Client: The target is a blue light sensor protein from Stenotrophomonas, possibly a single domain of it: MPLRAIAYASEAIPGLSMDHVDDLSRGAARFNLEAGVTGVLLYDGHRFLQYIEGPEDSINVVYSRILGARSHCELLELGRGRVSGRFFPYWSMRLLWTDPADIRSVARGNWSGLSRGGALRQLGQVVAPHLA

The starting design is this antibody Fv: VH: EVQLVESGGGLVQPGGSLRLSCAASGFTLSNSKMNWVRQAPGKGLEWVGFILSKSSGGTTEYSTSVKGRFTISRDNSKNTLYLQMNSLRAEDTAVYYCARSRYLGALEFWGQGTLVTVSS VL: DIQMTQSPSSLSASVGDRVTITCRASSSIDVLHWYQQKPGKAPKLLIYDTDVLESGVPSRFSGSGSGTDYTLTISSLQPEDFATYYCQQYYRYRYTFGQGTKLEIK

In silico complex, binder last:
């Protein structure tokens, strides 16, 4: 089955509460589960970075919902393309609270061709402590 | 081609009011975070405030120097950004620019500005 | 609020010179941009996010820095580079500019 992935960074809107972020991530997890989409959402209290993977039609629908979401602004698409396998098959959407430095480092990484040796490896390193 | 044209500047007395306009072309203004930035004559740049895109709820933020006196709004049918300035003071004298921003708050495109002079 | 201090306030240099302008933040920041403004014109974004050149900006411009200390370098000045340069930080929906550095021809 051909898999697609998209990664983006964005800024949370002013006044977004932690409870609201939790609610949004739970809703995204339910929707993504039905769509066959897996991924992670990093949040540092100010900025988001999200990676999603799944069937092309599902990724297009999920990303359209992300682009229309009121929880964030100034979305920057980091990369998109084909992937040979799921990088995060474990969750339909996992919210992780991270340090600001981690989000910035991953966002500045190499997203070209969604290479596993580029920014995806850096993302994997941020996620790894949460696999326990 | 992206273009921003400010208008509505002029001479006004302290305590007065003025509304600036910023007509946008080449893009849909409501899809962007829009900013006002000012520059007093011979001085540096000072951020005034922003309004978020429509999809992000269109909320506004202001610098402490103008909060409570200035209001940013837009009219999507006219693709125009506004700055309503009330209770004007001498220190509000400046060239006012509108500017489109992108991720990390970079001000990627600017108009040419309109001069506001607050003087008795 | 975070304050941004540029050094020097003004600088005279000749075509071909290497120029360094610094920007110091009052506390640690992670976002900094540089702008160029010519007399009678609006500012224009020159360097995005510390070190990323905007489209059309010549490679003689570069940026670096982290924490509180950031620099803009022009490796070999050209006549069109004489302008005022501003740094700008962005933190939690707040913008602060440095006071500017005026670069003049010697």
């Amino acid at each position: 089955m051909p898999l697609r992935a998209i990664a983006y960074a964005s800024e949370a809107i002013p006044g977004l509460s932690m409870d609201h972020v939790d609610d949004l991530s739970r809703g995204a997890a339910r929707f993504n589960l039905e769509a066959g989409v897996t991924g992670v959402l990093l949040y540092d209290g100010h900025r988001f970075l999200q990676y999603i993977e799944g069937p092309e039609d599902s990724i297009n629908v999920v990303y359209s919902r992300i682009l229309g979401a009121r929880s964030h602004c100034e979305l920057l698409e980091l990369g998109r393309g084909r992937v040979s396998g799921r990088f995060f098959p474990y969750w339909s959407m996992r919210l992780l609270w991270t340090d600001p430095a981690d989000i910035r480092s991953v966002a500045r990484g190499n997203w070209s061709g969604l290479s596993r040796g580029g920014a995806l490896r850096q993302l994997g390193q941020v996620v790894a402590p949460h696999l326990a | 081609e992206v273009q921003l044209v400010e208008s509505g500047g002029g001479l006004v007395q302290p305590g007065g009011s003025l509304r600036l306009s910023c007509a946008a072309s080449g893009f849909t203004l409501s899809n962007s975070k829009m900013n006002w930035v000012r520059q007093a004559p011979g001085k540096g740049l000072e951020w005034v405030g922003f309004i978020l895109s429509k999809s992000s709820g269109g909320t506004t933020e202001y610098s402490t120097s103008v909060k409570g006196r200035f209001t940013i709004s837009r009219d999507n049918s006219k693709n125009t950004l506004y700055l309503q300035m009330n209770s004007l003071r001498a220190e509000d004298t400046a060239v006012y620019y509108c500017a489109r921003s992108r991720y990390l708050g970079a001000l990627e495109f600017w108009g040419q500005g309109t001069l506001v002079t607050v003087s008795s | 609020d975070i304050q941004m201090t540029q050094s020097p306030s003004s600088l005279s240099a000749s075509v071909g010179d290497r120029v360094t302008i610094t920007c110091r933040a009052s506390s640690s920041i992670d976002v900094l941009h540089w702008y160029q403004q010519k007399p009678g014109k609006a500012p224009k974004l020159l360097i995005y996010d510390t070190d990323v050149l905007e489209s059309g900006v010549p490679s003689r411009f570069s940026g670096s820095g982290s924490g509180t200390d950031y620099t803009l370098t022009i490796s070999s000045l050209q006549p069109e580079d004489f302008a005022t340069y501003y740094c700008q930080q962005y933190y939690r929906y707040r913008y602060t500019f440095g006071q500017g550095t005026k670069l003049e021809i010697k």

How does it sit?

Consultant: All structures and outcomes here come from computation, not experiment. Numbering is sequential along each chain; H: and L: mark the heavy and light chains, and target residues have no prefix.

H:Tyr103 lies against strand residues Ala9, Ser10 and Leu76, while L:Tyr90 and L:Tyr93 cover the stretch from Glu11 to Pro14. H:Lys33 and H:Ser101 hold Glu74, and L:Asp49 and L:Asp51 face a helix bearing Arg104 and Arg108. This design is our first reference.

Client: The first trial is H:Ser53→Pro + L:Arg92→Asn. The serine has no steady contact, and the arginine hydrogen-bonds to the Gly45 backbone. What happens?

Consultant: The result is a better predicted binder and becomes the reference. The proline packs against Cys73, while the asparagine only grazes His46. The new packing may help, as may removing positive charge near Arg47.

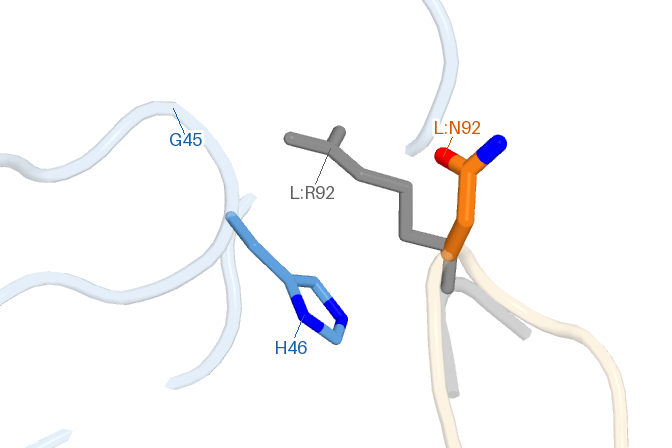
L:Arg92→Asn beside Gly45 and His46, with the old side chain gray, the new one orange and target residues blue. Throughout, dashed lines are the polar contacts of just the one model drawn; some don't hold up in repeat predictions, and the text doesn't count them.

Client: What about H:Tyr103→Ile + L:Tyr93→Phe? H:Tyr103 touches Ala9, Ser10, Arg47 and Leu76. L:Tyr93 lies along Glu11 to Pro14 and His46, hydrogen-bonding to the Ala12 and Ile13 backbone.

Consultant: That makes a far poorer predicted binder, with no reliable placement on the target. Losing either the flat ring at H:103 or the hydroxyl at L:93 could be responsible.

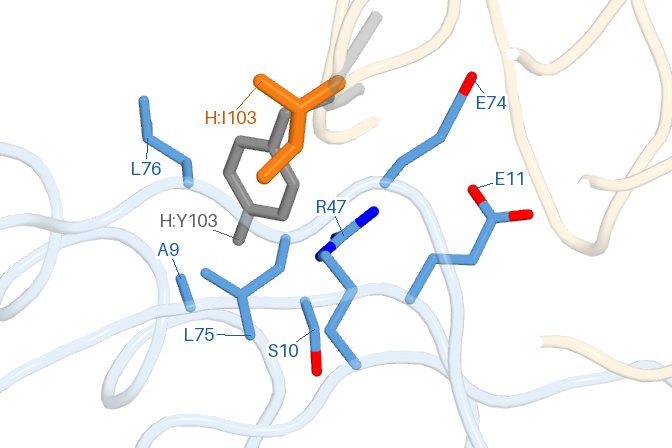
H:Tyr103→Ile, laid onto the earlier design's pose, near Ala9, Ser10, Arg47 and Leu76.

Client: And H:Ser55→Lys + L:Tyr91→Ser? The serine skims Gly68, Ala69 and Arg70; the tyrosine makes no lasting contact.

Consultant: This is a better predicted binder, so both substitutions carry forward. The lysine packs on Gly68 and hydrogen-bonds to the backbone of Ala69 and His72, plausibly because it is long enough to reach their carbonyls. L:Ser91 stays off the target. Elsewhere, H:Ser56 gains a bond to the Arg70 backbone, and L:Asp30 loses its salt bridge to Arg47.

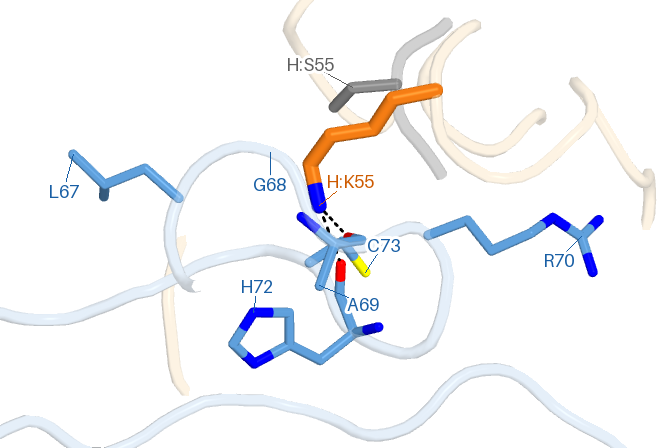
H:Ser55→Lys with Gly68, Ala69 and His72.

Client: Next is H:Tyr103→Phe + L:Asn92→Gly, changing the ring on the strands and the residue grazing His46.

Consultant: It is neither a better nor a poorer predicted binder, and the reference stays. Phenylalanine keeps the tyrosine's packing, suggesting that the hydroxyl is dispensable here. Glycine still just brushes His46.

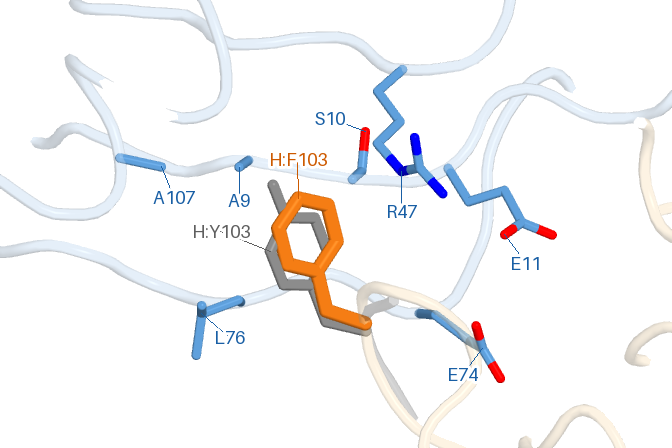
H:Tyr103→Phe against Ala9, Ser10, Arg47 and Leu76.

Client: How does H:Leu104→Trp + L:Tyr90→Arg fare? The leucine rests on Arg47; the tyrosine hydrogen-bonds to Glu11 and packs against it and His46.

Consultant: We get a much poorer predicted binder. The arginine forms a salt bridge with Glu11 but brings its charge close to Arg47. Tryptophan still touches Arg47, while H:Tyr103 loses Ala9, Ser10 and Arg47. Repulsion, crowding or both may disturb this patch.

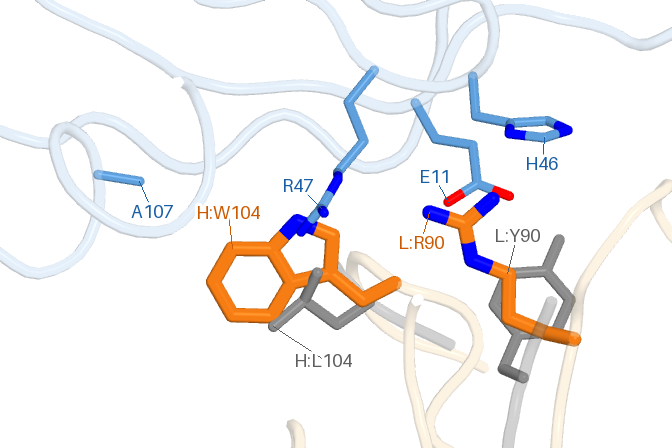
L:Tyr90→Arg + H:Leu104→Trp around Glu11, His46 and Arg47.

Client: Consider H:Tyr103→Leu + L:Tyr90→Gln, replacing the ring on the strands and the one bonded to Glu11.

Consultant: The pair is a far poorer predicted binder. Leucine touches only Ser10 and Glu11, and glutamine bonds to His46 instead of Glu11. Glu74 also loses its salt bridge to H:Lys33 and its hydrogen bond to H:Ser101, so the rings may help seat the neighboring contacts.

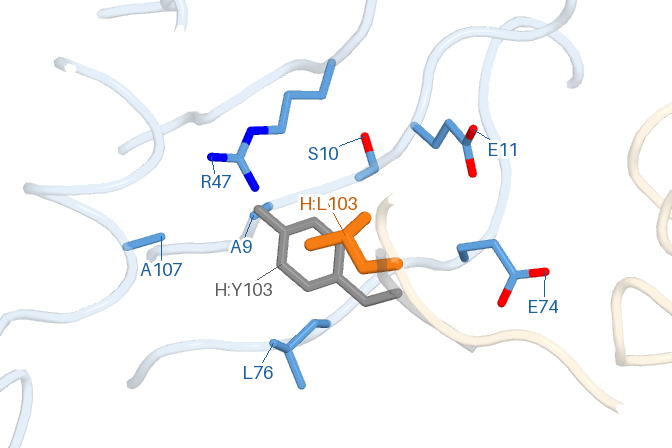
H:Tyr103→Leu near Ala9, Ser10, Glu11 and Leu76.

Client: What of H:Tyr103→Lys + L:Val31→Thr? The tyrosine spans Ala9, Ser10, Arg47 and Leu76, and the valine hardly reaches Arg47.

Consultant: Here the predicted binder is much poorer. Lysine retains only Leu76, threonine grazes Arg104, and the same links to Glu74 disappear. A flexible, charged chain is probably a poor replacement for a broad ring beside Arg47.

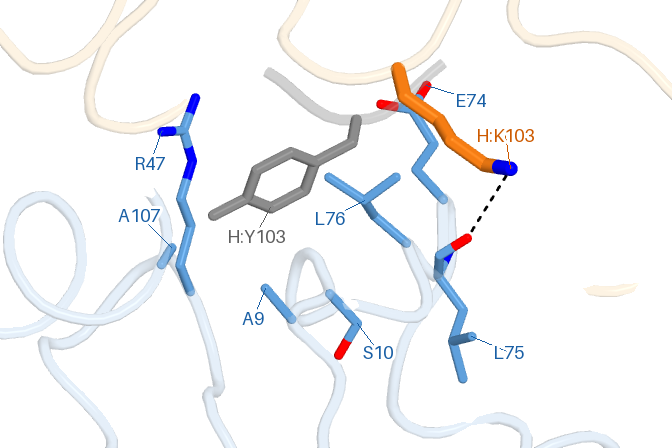
H:Tyr103→Lys among Ala9, Ser10, Arg47 and Leu76.

Client: Take H:Ser56→Val + L:Asp30→Thr. The serine bonds to the Arg70 backbone, and the aspartate has a backbone hydrogen bond with Arg104.

Consultant: Predicted binding is essentially unchanged, so neither is kept. Valine packs on Ile13, Arg70 and Cys73; threonine preserves the Arg104 bond and touches Pro100. The added packing may offset lost hydrogen bonds, including that from H:Lys55 to His72.

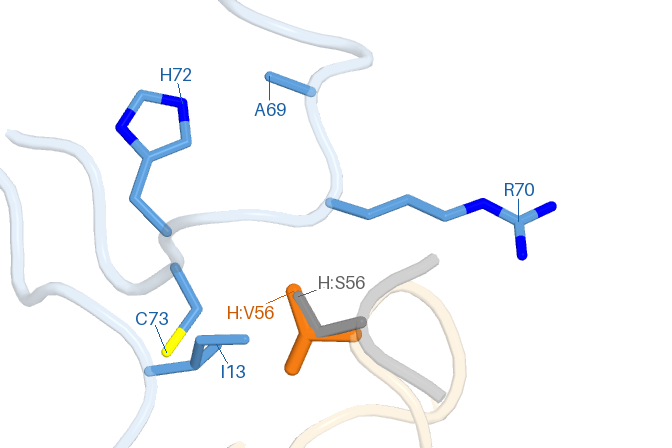
H:Ser56→Val beside Ile13, Arg70 and Cys73.

Client: And H:Lys55→Leu + H:Leu104→Met? The lysine touches Gly68 and bonds to Ala69 and His72, while the leucine packs on Arg47.

Consultant: The variant is about level as a predicted binder, and the reference stands. Leucine merely skims Ala69 and Arg70, and methionine skims Arg47 and Glu74. The contacts don't explain why these losses cost so little, but they caution against crediting H:Lys55 alone for the earlier gain.

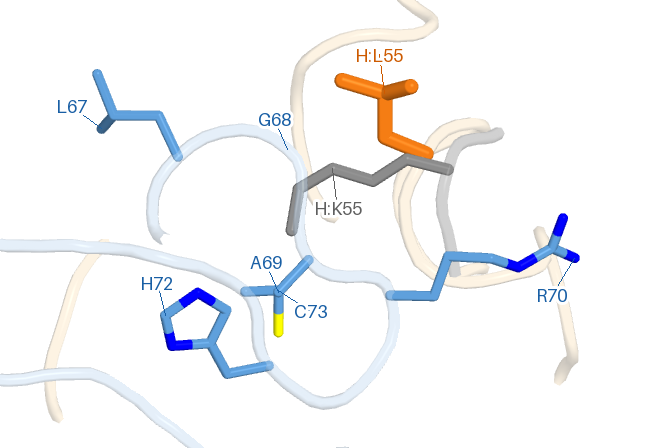
H:Lys55→Leu near Gly68, Ala69, Arg70 and His72.

Client: Now H:Arg102→Lys + L:Tyr93→Asn. The arginine has a backbone bond with Glu74; the tyrosine lines Glu11 to Pro14 and His46.

Consultant: A far poorer predicted binder results. Lysine scarcely touches Glu74, and asparagine keeps only Pro14, while L:Tyr90 loses His46. Asparagine seems too short to reproduce the tyrosine's packing and backbone bonds, though the lysine may share the blame.

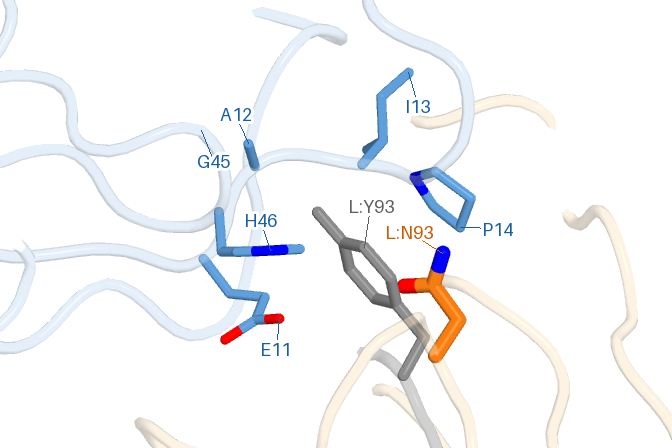
L:Tyr93→Asn beside Glu11, Ala12, Ile13, Pro14 and His46.

Client: What does H:Lys33→Leu + H:Tyr103→Phe do? The lysine forms salt bridges with Glu11 and Glu74, and the tyrosine covers the strands.

Consultant: It gives a much poorer predicted binder whose position on the target is uncertain. Since phenylalanine is tolerated alongside L:Gly92, suspicion falls on losing the lysine, which likely leaves the glutamates without their positive partner.

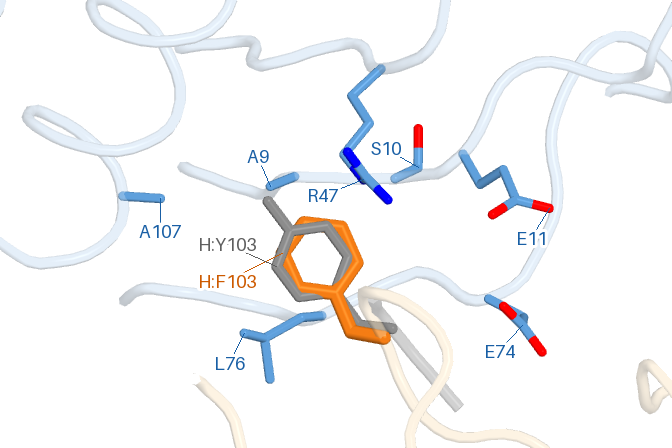
H:Tyr103→Phe, overlaid on the earlier design's pose, with Ala9, Ser10, Arg47 and Leu76.

Client: How about H:Ser56→Thr + H:Tyr103→Phe, changing the serine bonded to Arg70 and that same ring?

Consultant: As a predicted binder it matches the reference, which remains in place. Threonine trades the Arg70 bond for packing on Ile13. Phenylalanine again preserves the ring's contacts, supporting the idea that shape is what counts there.

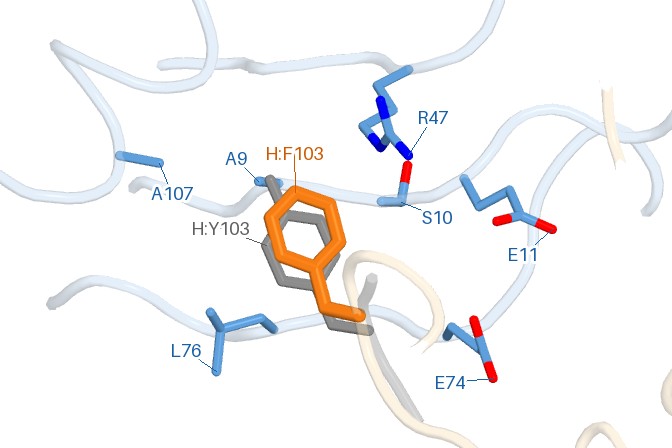
H:Tyr103→Phe near Ala9, Ser10, Arg47 and Leu76.

Client: Then there is H:Ser56→Asn + H:Ala106→Ile. The serine bonds to the Arg70 backbone, and the alanine has no regular target contact.

Consultant: This yields a better predicted binder, our new reference. Asparagine packs on Ile13 and hydrogen-bonds to the backbone of both Arg70 and His72. Its amide may help by combining packing with bonding, where valine and threonine exchange one for the other. The isoleucine stays clear of the target, but an indirect contribution is possible.

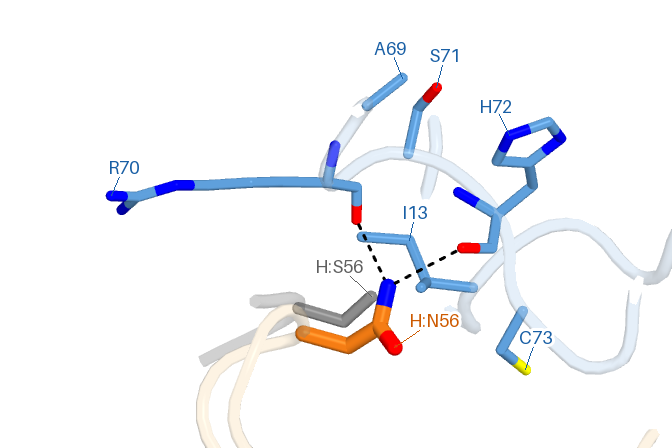
H:Ser56→Asn with Ile13, Arg70 and His72.

Client: What happens with H:Pro53→Arg + L:Tyr90→Trp? The proline rests on Cys73; the tyrosine bonds to Glu11 and touches His46.

Consultant: That is a far poorer predicted binder. Arginine pairs with Glu74, but H:Lys33 and H:Ser101 lose their bonds to it. Tryptophan packs on Glu11 without the hydrogen bond or the His46 contact. The new salt bridge may simply displace a more favorable arrangement.

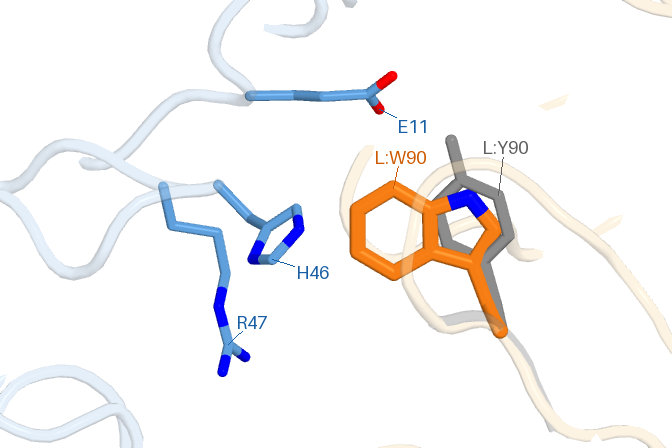
L:Tyr90→Trp beside Glu11, His46 and Arg47.

Client: And H:Ser101→Tyr + H:Tyr103→Leu? The serine hydrogen-bonds to Glu74, next to the tyrosine on the strands.

Consultant: The outcome is a much poorer predicted binder. The new tyrosine bonds to Glu11 and packs on Glu74, which loses its salt bridge to H:Lys33. Leucine touches Ala9, Ser10, Glu11 and Leu76 but misses Arg47. A ring at H:101 apparently cannot stand in for one at H:103, and may crowd the glutamates.

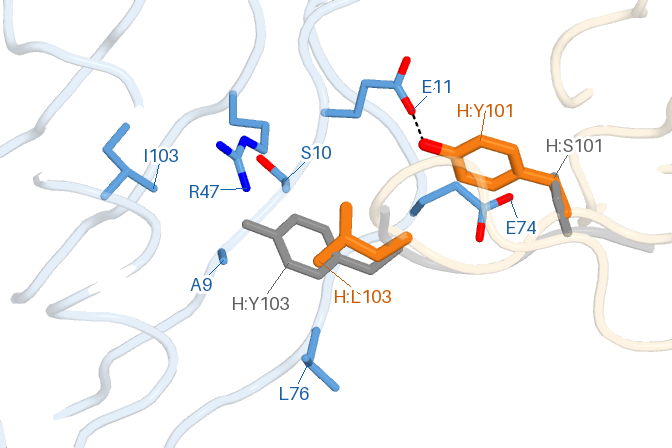
H:Tyr103→Leu + H:Ser101→Tyr around Ala9, Ser10, Glu11, Glu74 and Leu76.

Client: What about L:Thr50→Asp + L:Tyr93→Asn? The threonine only brushes Arg104, and the tyrosine runs along the Ala12 to Pro14 loop.

Consultant: It is a poorer predicted binder. Aspartate gains a salt bridge with Arg104, but asparagine again holds only Pro14, and L:Tyr90 loses His46. The added charge pair seems insufficient to replace the tyrosine.

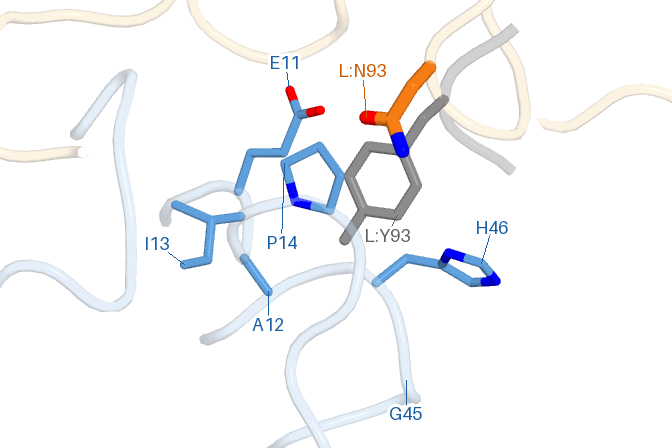
L:Tyr93→Asn near Glu11, Ala12, Ile13, Pro14 and His46.

Client: Which design is best overall?

Consultant: The one carrying H:Ser53→Pro + H:Ser55→Lys + H:Ser56→Asn + H:Ala106→Ile + L:Tyr91→Ser + L:Arg92→Asn. It is a far better predicted binder than the start, with a confidently modelled interface: VH: EVQLVESGGGLVQPGGSLRLSCAASGFTLSNSKMNWVRQAPGKGLEWVGFILPKKNGGTTEYSTSVKGRFTISRDNSKNTLYLQMNSLRAEDTAVYYCARSRYLGILEFWGQGTLVTVSS VL: DIQMTQSPSSLSASVGDRVTITCRASSSIDVLHWYQQKPGKAPKLLIYDTDVLESGVPSRFSGSGSGTDYTLTISSLQPEDFATYYCQQYSNYRYTFGQGTKLEIK

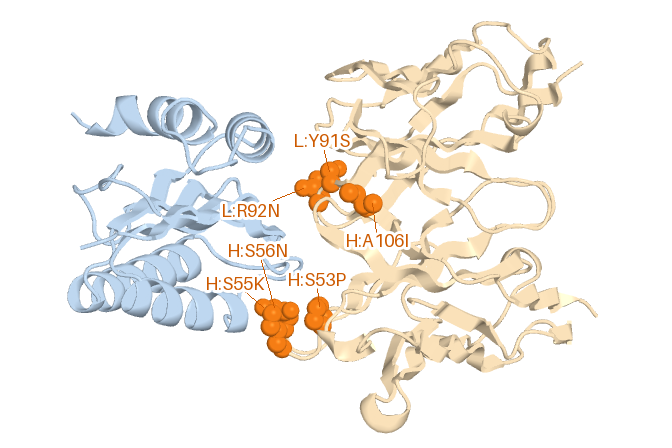
The final complex, with the target pale blue, the binder pale orange and side chains that differ from the start as orange spheres.

Client: So what does this target want from a binder?

Consultant: Substitutions come in pairs, so individual roles are inferred. The predictions favor an aromatic ring at H:103, tyrosine or phenylalanine, over the strands; tyrosine at L:90 for Glu11 and His46; and tyrosine at L:93 for the Ala12 to Pro14 loop. They favor lysine at H:33 between Glu11 and Glu74, with a small hydrogen-bonding serine at H:101. Aspartates at L:49 and L:51 complement the helix arginines, though neither is varied.

The gains accompany closer contact between CDR-H2 and the Gly68 to Cys73 stretch: proline at H:53 for packing, asparagine at H:56 for backbone bonds and, less certainly, lysine at H:55. The predictions disfavor nonaromatic side chains at H:103, replacing L:Tyr90 or L:Tyr93, and new salt bridges that come at the expense of ring packing or the existing hold on Glu74.